A binder for this site on the chaperone NapD from Motilimonas has to cover a face made of β-strands, where aliphatic side chains and tyrosines lie among serines and charged groups. Burying the greasy parts is favourable, but polar groups buried with them need partners.

Target sequence: MSEVKEVHISSLVVYTSVEHVAAVAQAIEAMPEAEIYARDDQGKLVVVIENEGKKHILNTVETINQLDHVLNTSLVYHQVEELVSQCEEAQ

Starting binder, a 64-residue minibinder: SDIEDLIKEFNKLYEEFAKKKPGDERKIRMFSILLQQIKKQKDEEKAIDILAVVIDAMKALIAQ

Nothing here is measured in a laboratory; both the structures and the effect of each replacement are computed. The binder presents helices 2 and 3 and the loop between them. Each round alters the template, meaning the best design so far, and is judged against it.

In the first round, arginine 29 to asparagine with glutamine 37 to serine lowers predicted binding sharply. In the template's helix 2, Arg29 forms a salt bridge with the target's Glu81, while Gln37 hydrogen-bonds to its Ser11 and Gln79 and the backbone of Ile9 and Ser11. Both new side chains are shorter and may fall short of these partners, but the variant cannot be placed reliably.

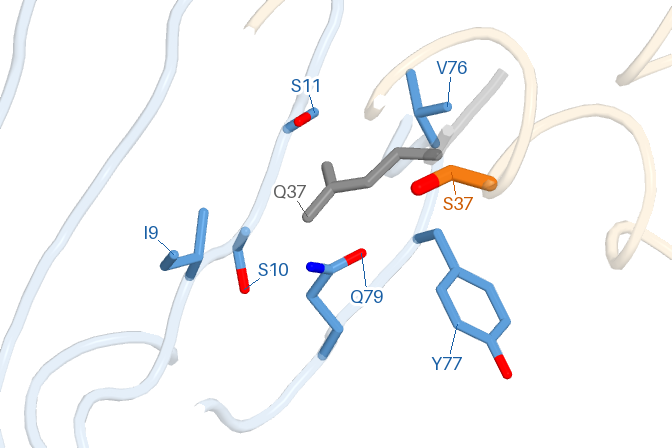
Glutamine 37 to serine near the target's Ile9, Ser11 and Gln79, with the old side chain gray, the new one orange and target residues blue. These views use one predicted model apiece and draw its polar contacts as dashes; some don't hold up in repeat predictions, and the text doesn't count them.

The valine 53 to leucine variant is predicted to outperform the template. On helix 3, valine touches the target's Ala38, Arg39, Asp40, Lys44 and Val46; leucine keeps only the last three, so its longer reach probably improves fit rather than coverage. The binder's Phe31 also gains contact with the target's Tyr37. Leu53 is carried forward.

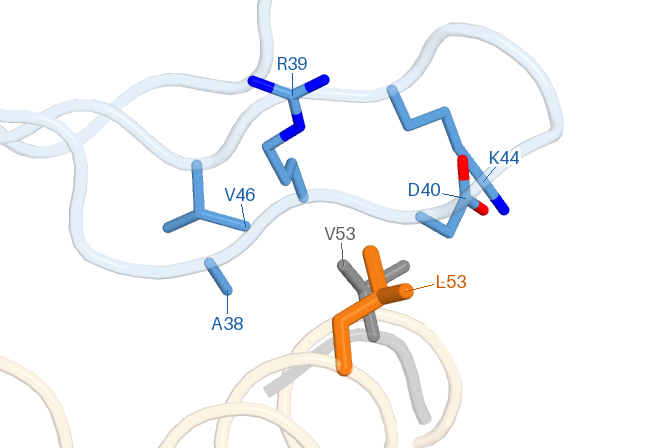
Valine 53 to leucine beside the target's Asp40, Lys44 and Val46.

Assuming the binder acquires leucine 34 to isoleucine, the complex is expected to be less stable. This helix 2 residue still lies against the target's Tyr37 but trades Val46 for Val48. Isoleucine is just as hydrophobic, so shape is the likely issue: branching next to the backbone may suit this spot poorly.

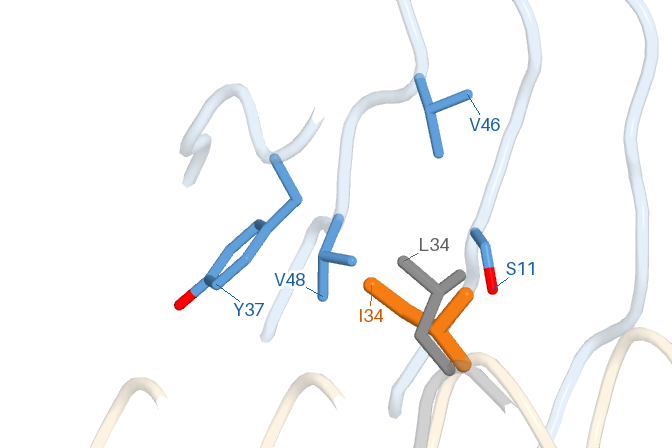
Leucine 34 to isoleucine among the target's Tyr37, Val46 and Val48.

For leucine 53 to alanine, the computed result is weaker binding. The packing against the target's Asp40, Lys44 and Val46 disappears, and the remaining methyl only grazes Ala38. Taken with valine, this suggests that the position rewards hydrophobic reach.

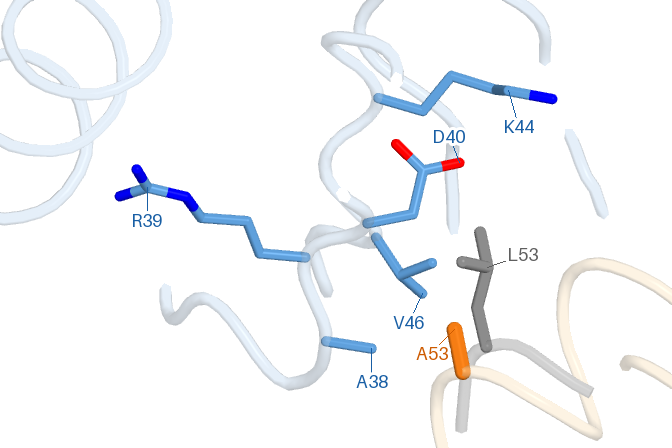
Leucine 53 to alanine near the target's Ala38, Asp40, Lys44 and Val46.

What methionine 30 to glutamate with isoleucine 33 to threonine does, basically, is cut predicted binding severely. The original helix 2 residues cover the target's Tyr37 and Ile9, respectively. No dependable complex emerges, plausibly because polar groups now face greasy surface, with a new carboxylate near an already acidic edge. Either replacement could be responsible.

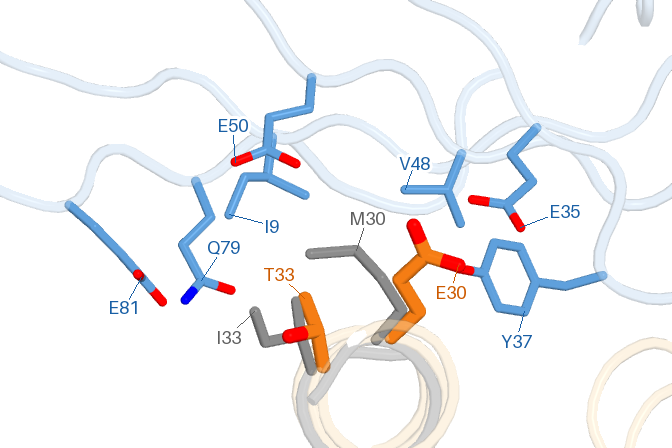
Methionine 30 to glutamate and isoleucine 33 to threonine, overlaid on the earlier pose, near the target's Ile9, Tyr37 and Glu50.

Here glutamine 37 to histidine with lysine 46 to leucine raises predicted binding. Histidine gives up glutamine's bonds to the target backbone but keeps those to Ser11 and Gln79, and packs against Ile9, Ser11, Tyr77 and Gln79. A flat, polar ring seems well suited to this mixed surface. On helix 3, Leu46 loses lysine's hydrogen bonds to the target's Ser74 and Leu75 backbone and makes only glancing contacts. Their shares cannot be separated, and both enter the template.

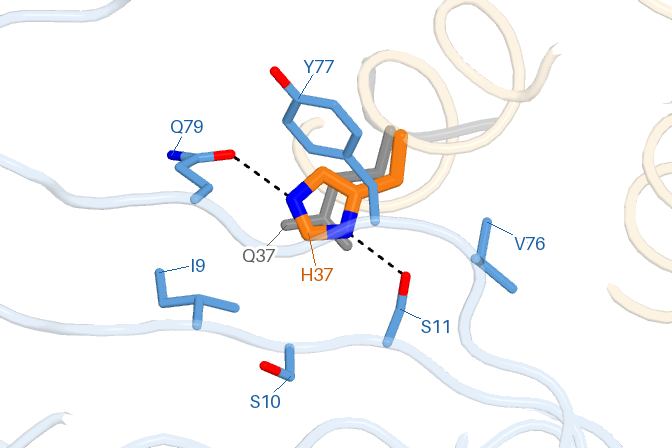
Glutamine 37 to histidine among the target's Ile9, Ser11, Tyr77 and Gln79.

The variant with arginine 29 to histidine and leucine 46 to glutamate underperforms the template in predicted binding. Arginine's salt bridges to the target's Glu50 and Glu81 shrink to one hydrogen bond with Glu81. Glu46 gains hydrogen bonds to the target's Tyr15 and Ser74, but the binder's Gln41 and Ile50 lose hold of Val76. Lost charge pairing may contribute, as may the cost of desolvating glutamate.

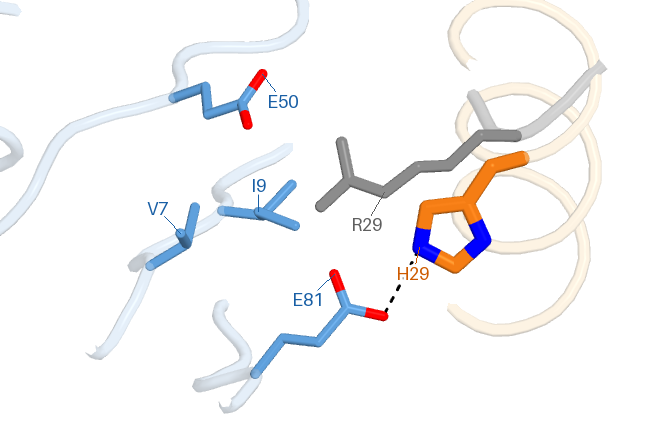
Arginine 29 to histidine facing the target's Glu50 and Glu81.

With arginine 26 to serine and alanine 57 to valine, the complex is expected to be far less stable. Arg26, on helix 2, bridges the target's Glu35 and Glu50, whereas serine makes no lasting contact. Val57, on helix 3, still rests on the target's Ala38, though the binder's Leu53 loses Val46. The missing salt bridges are an obvious suspect, but valine's bulk may matter too.

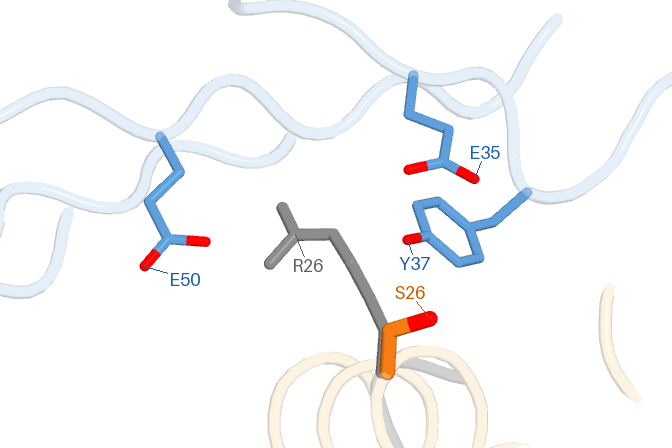
Arginine 26 to serine near the target's Glu35, Tyr37 and Glu50.

Computed for isoleucine 38 to alanine with isoleucine 48 to glutamate: tighter binding. Binder position 38, on helix 2, only brushes the target's Val76 either way, and position 48, on helix 3, has no persistent partner. Their own contacts do not explain the gain. It may be indirect, since the binder's Leu34 now packs on the target's Val46, and Leu46 on Val13 and Ser74. Both replacements are kept.

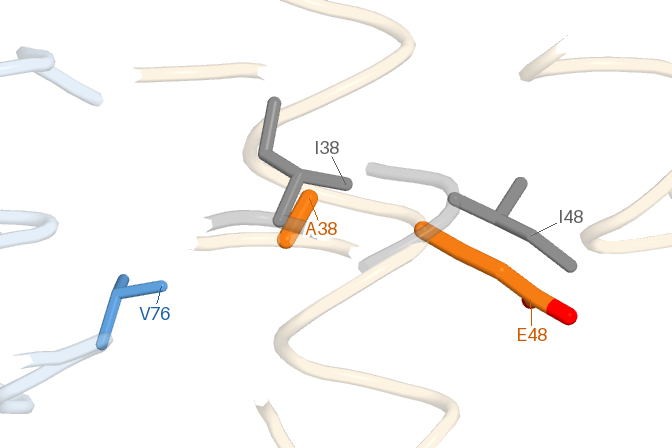
Isoleucine 38 to alanine and isoleucine 48 to glutamate, shown with the target's Val76.

Lysine 27 to arginine with leucine 34 to phenylalanine essentially leaves predicted binding as it was. Arg27, on helix 2, lies on the target's Tyr37 as lysine does. Phe34 retains leucine's contacts with Tyr37, Val46 and Val48 and adds Ser11. There appears to be room for a ring, without clear benefit, so the template stands.

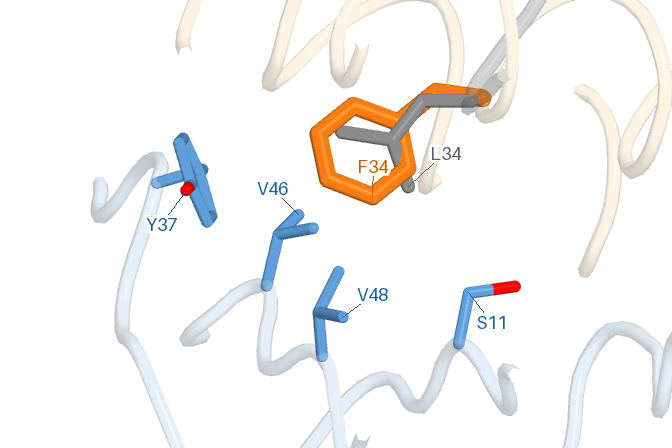
Leucine 34 to phenylalanine among the target's Ser11, Tyr37, Val46 and Val48.

Here methionine 30 to isoleucine with valine 54 to phenylalanine lowers predicted binding steeply. Ile30 keeps the target's Tyr37 and adds Val48, but on helix 3, Phe54 loses valine's contact with Val46. The binder's Leu34, His37 and Gln41 each shed a contact too, suggesting that one or both new shapes disturb how the helices sit.

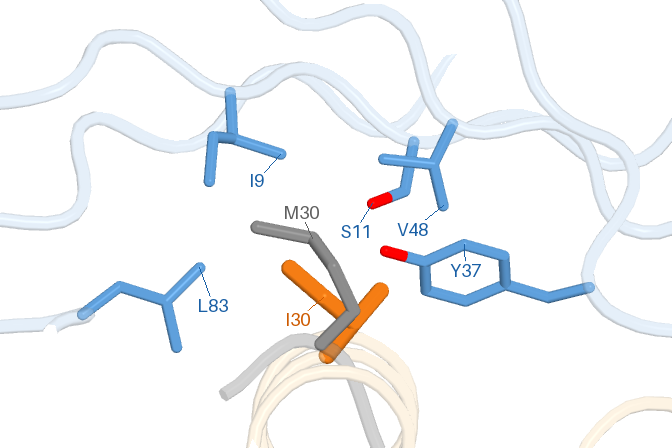
Methionine 30 to isoleucine near the target's Tyr37 and Val48, with the old binder overlaid on the new pose.

The variant carrying valine 54 to tryptophan and alanine 57 to phenylalanine is predicted to fall far below the template. The small originals sit against the target's Val46 and Ala38. Two large rings probably crowd this end of helix 3, although no trustworthy pose is available to show it.

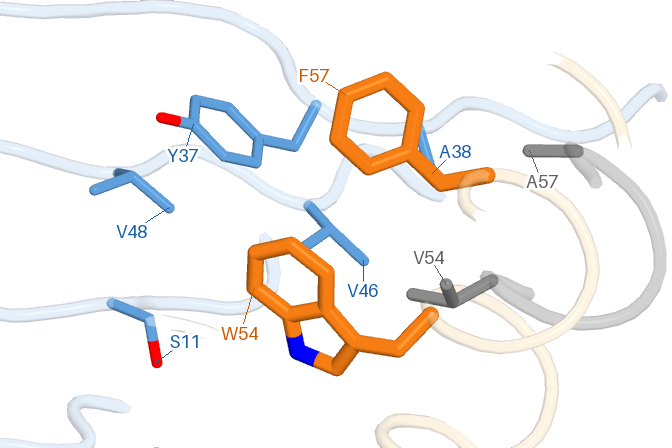
Valine 54 to tryptophan and alanine 57 to phenylalanine near the target's Ala38 and Val46.

Should the binder acquire leucine 34 to methionine and alanine 57 to aspartate, the modelled complex becomes much less stable. Met34 keeps the target's Tyr37 and Val48 but loses Val46, as does the binder's Val54. Asp57 still meets the target's Ala38, whose methyl offers nothing to a charge. Either change could account for the loss.

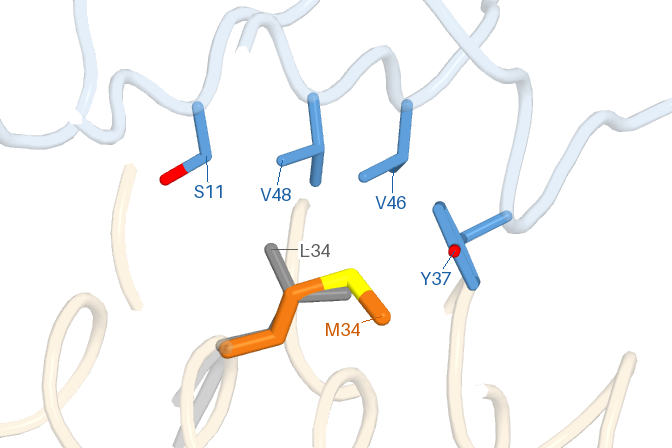
Leucine 34 to methionine beside the target's Tyr37, Val46 and Val48.

For isoleucine 33 to valine with leucine 34 to lysine, the calculation gives much weaker binding. Valine shortens the side chain covering the target's Ile9, while lysine brings a charge to the position that covers Tyr37, Val46 and Val48. Burying that charge seems the larger cost, but the variant's placement is too uncertain to tell.

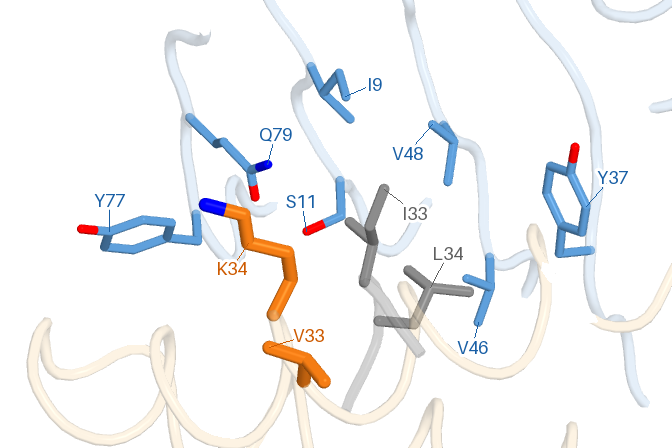
Leucine 34 to lysine and isoleucine 33 to valine, overlaid on the earlier pose, near the target's Ile9, Tyr37, Val46 and Val48.

The net effect of glutamine 36 to threonine with glutamine 41 to tyrosine is to reduce predicted binding. Position 36, on helix 2, loses only a faint touch on the target's Gln79. In the loop, Gln41 hydrogen-bonds to the target backbone at Leu75 and Val76, whereas tyrosine merely leans on Val76, and helix 3 loses contacts with Lys44 and Val46. The amide may help anchor the loop.

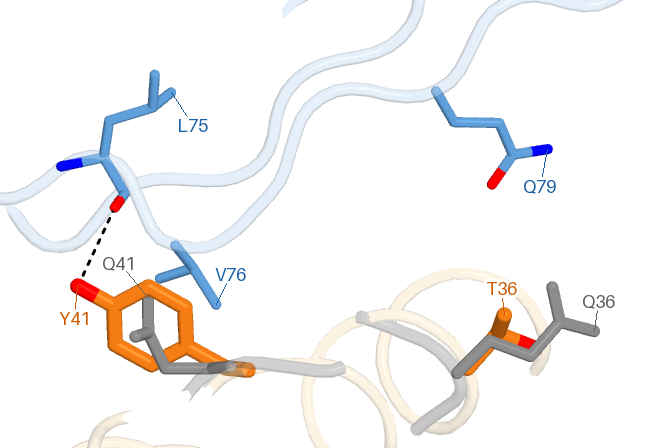
Glutamine 41 to tyrosine and glutamine 36 to threonine near the target's Leu75, Val76 and Gln79.

Here isoleucine 33 to threonine with alanine 38 to lysine lowers predicted binding drastically, leaving no reliable pose. Threonine again weakens the hydrophobic cover for the target's Ile9, and lysine puts a long, charged chain where alanine skims Val76. Every variant lacking the binder's Ile33 fares badly, though each carries a second replacement.

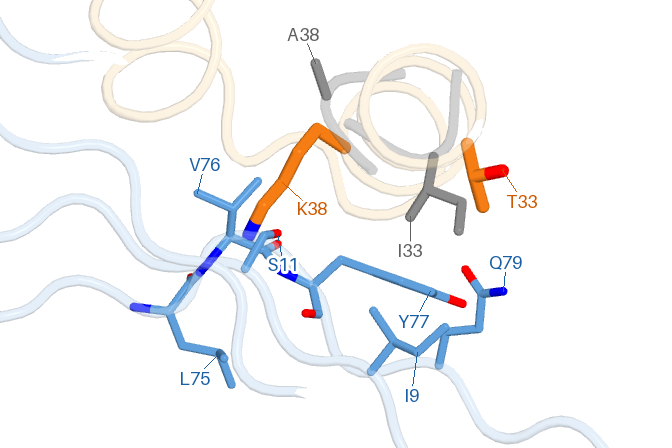
Isoleucine 33 to threonine and alanine 38 to lysine, overlaid on the earlier pose, near the target's Ile9 and Val76.

The best design combines His37, Ala38, Leu46, Glu48 and Leu53. It has a confidently modelled interface and is predicted to bind far better than the starting binder.

Final sequence: SDIEDLIKEFNKLYEEFAKKKPGDERKIRMFSILLQHAKKQKDEELAEDILALVIDAMKALIAQ

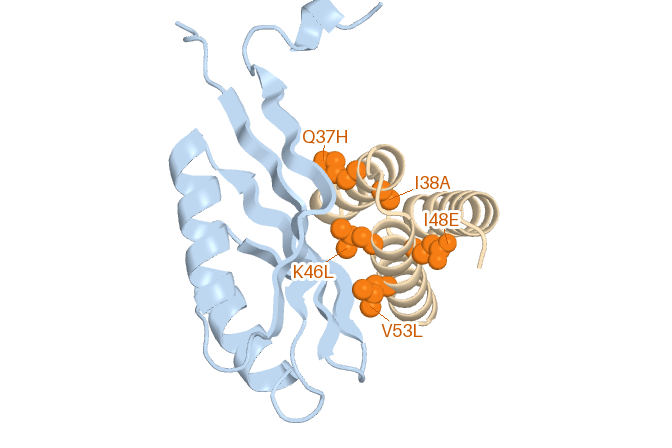
The whole final complex, with the target pale blue, the binder pale orange and side chains that differ from the start as orange spheres.

The predictions favour a hydrophobic centre on the binder: Met30 and Ile33 over the target's Tyr37 and Ile9, leucine or perhaps phenylalanine at 34 over Tyr37, Val46 and Val48, and Leu46 and Ile50 near Val13 and Val76. Binder position 53 prefers leucine's reach, while 54 and 57 seem best kept small and nonpolar.

Around that centre, the favoured design sets Arg26 and Arg29 against the target's Glu35, Glu50 and Glu81, Asp49 against Lys44, His37 against Ser11 and Gln79, and Gln41 against the strand backbone. The predictions argue against isoleucine at binder position 34 and alanine at 53. Less certainly, since the evidence comes from paired replacements, they discourage shortening the arginines, putting polar or charged groups in the centre, and adding bulky rings at 54 and 57.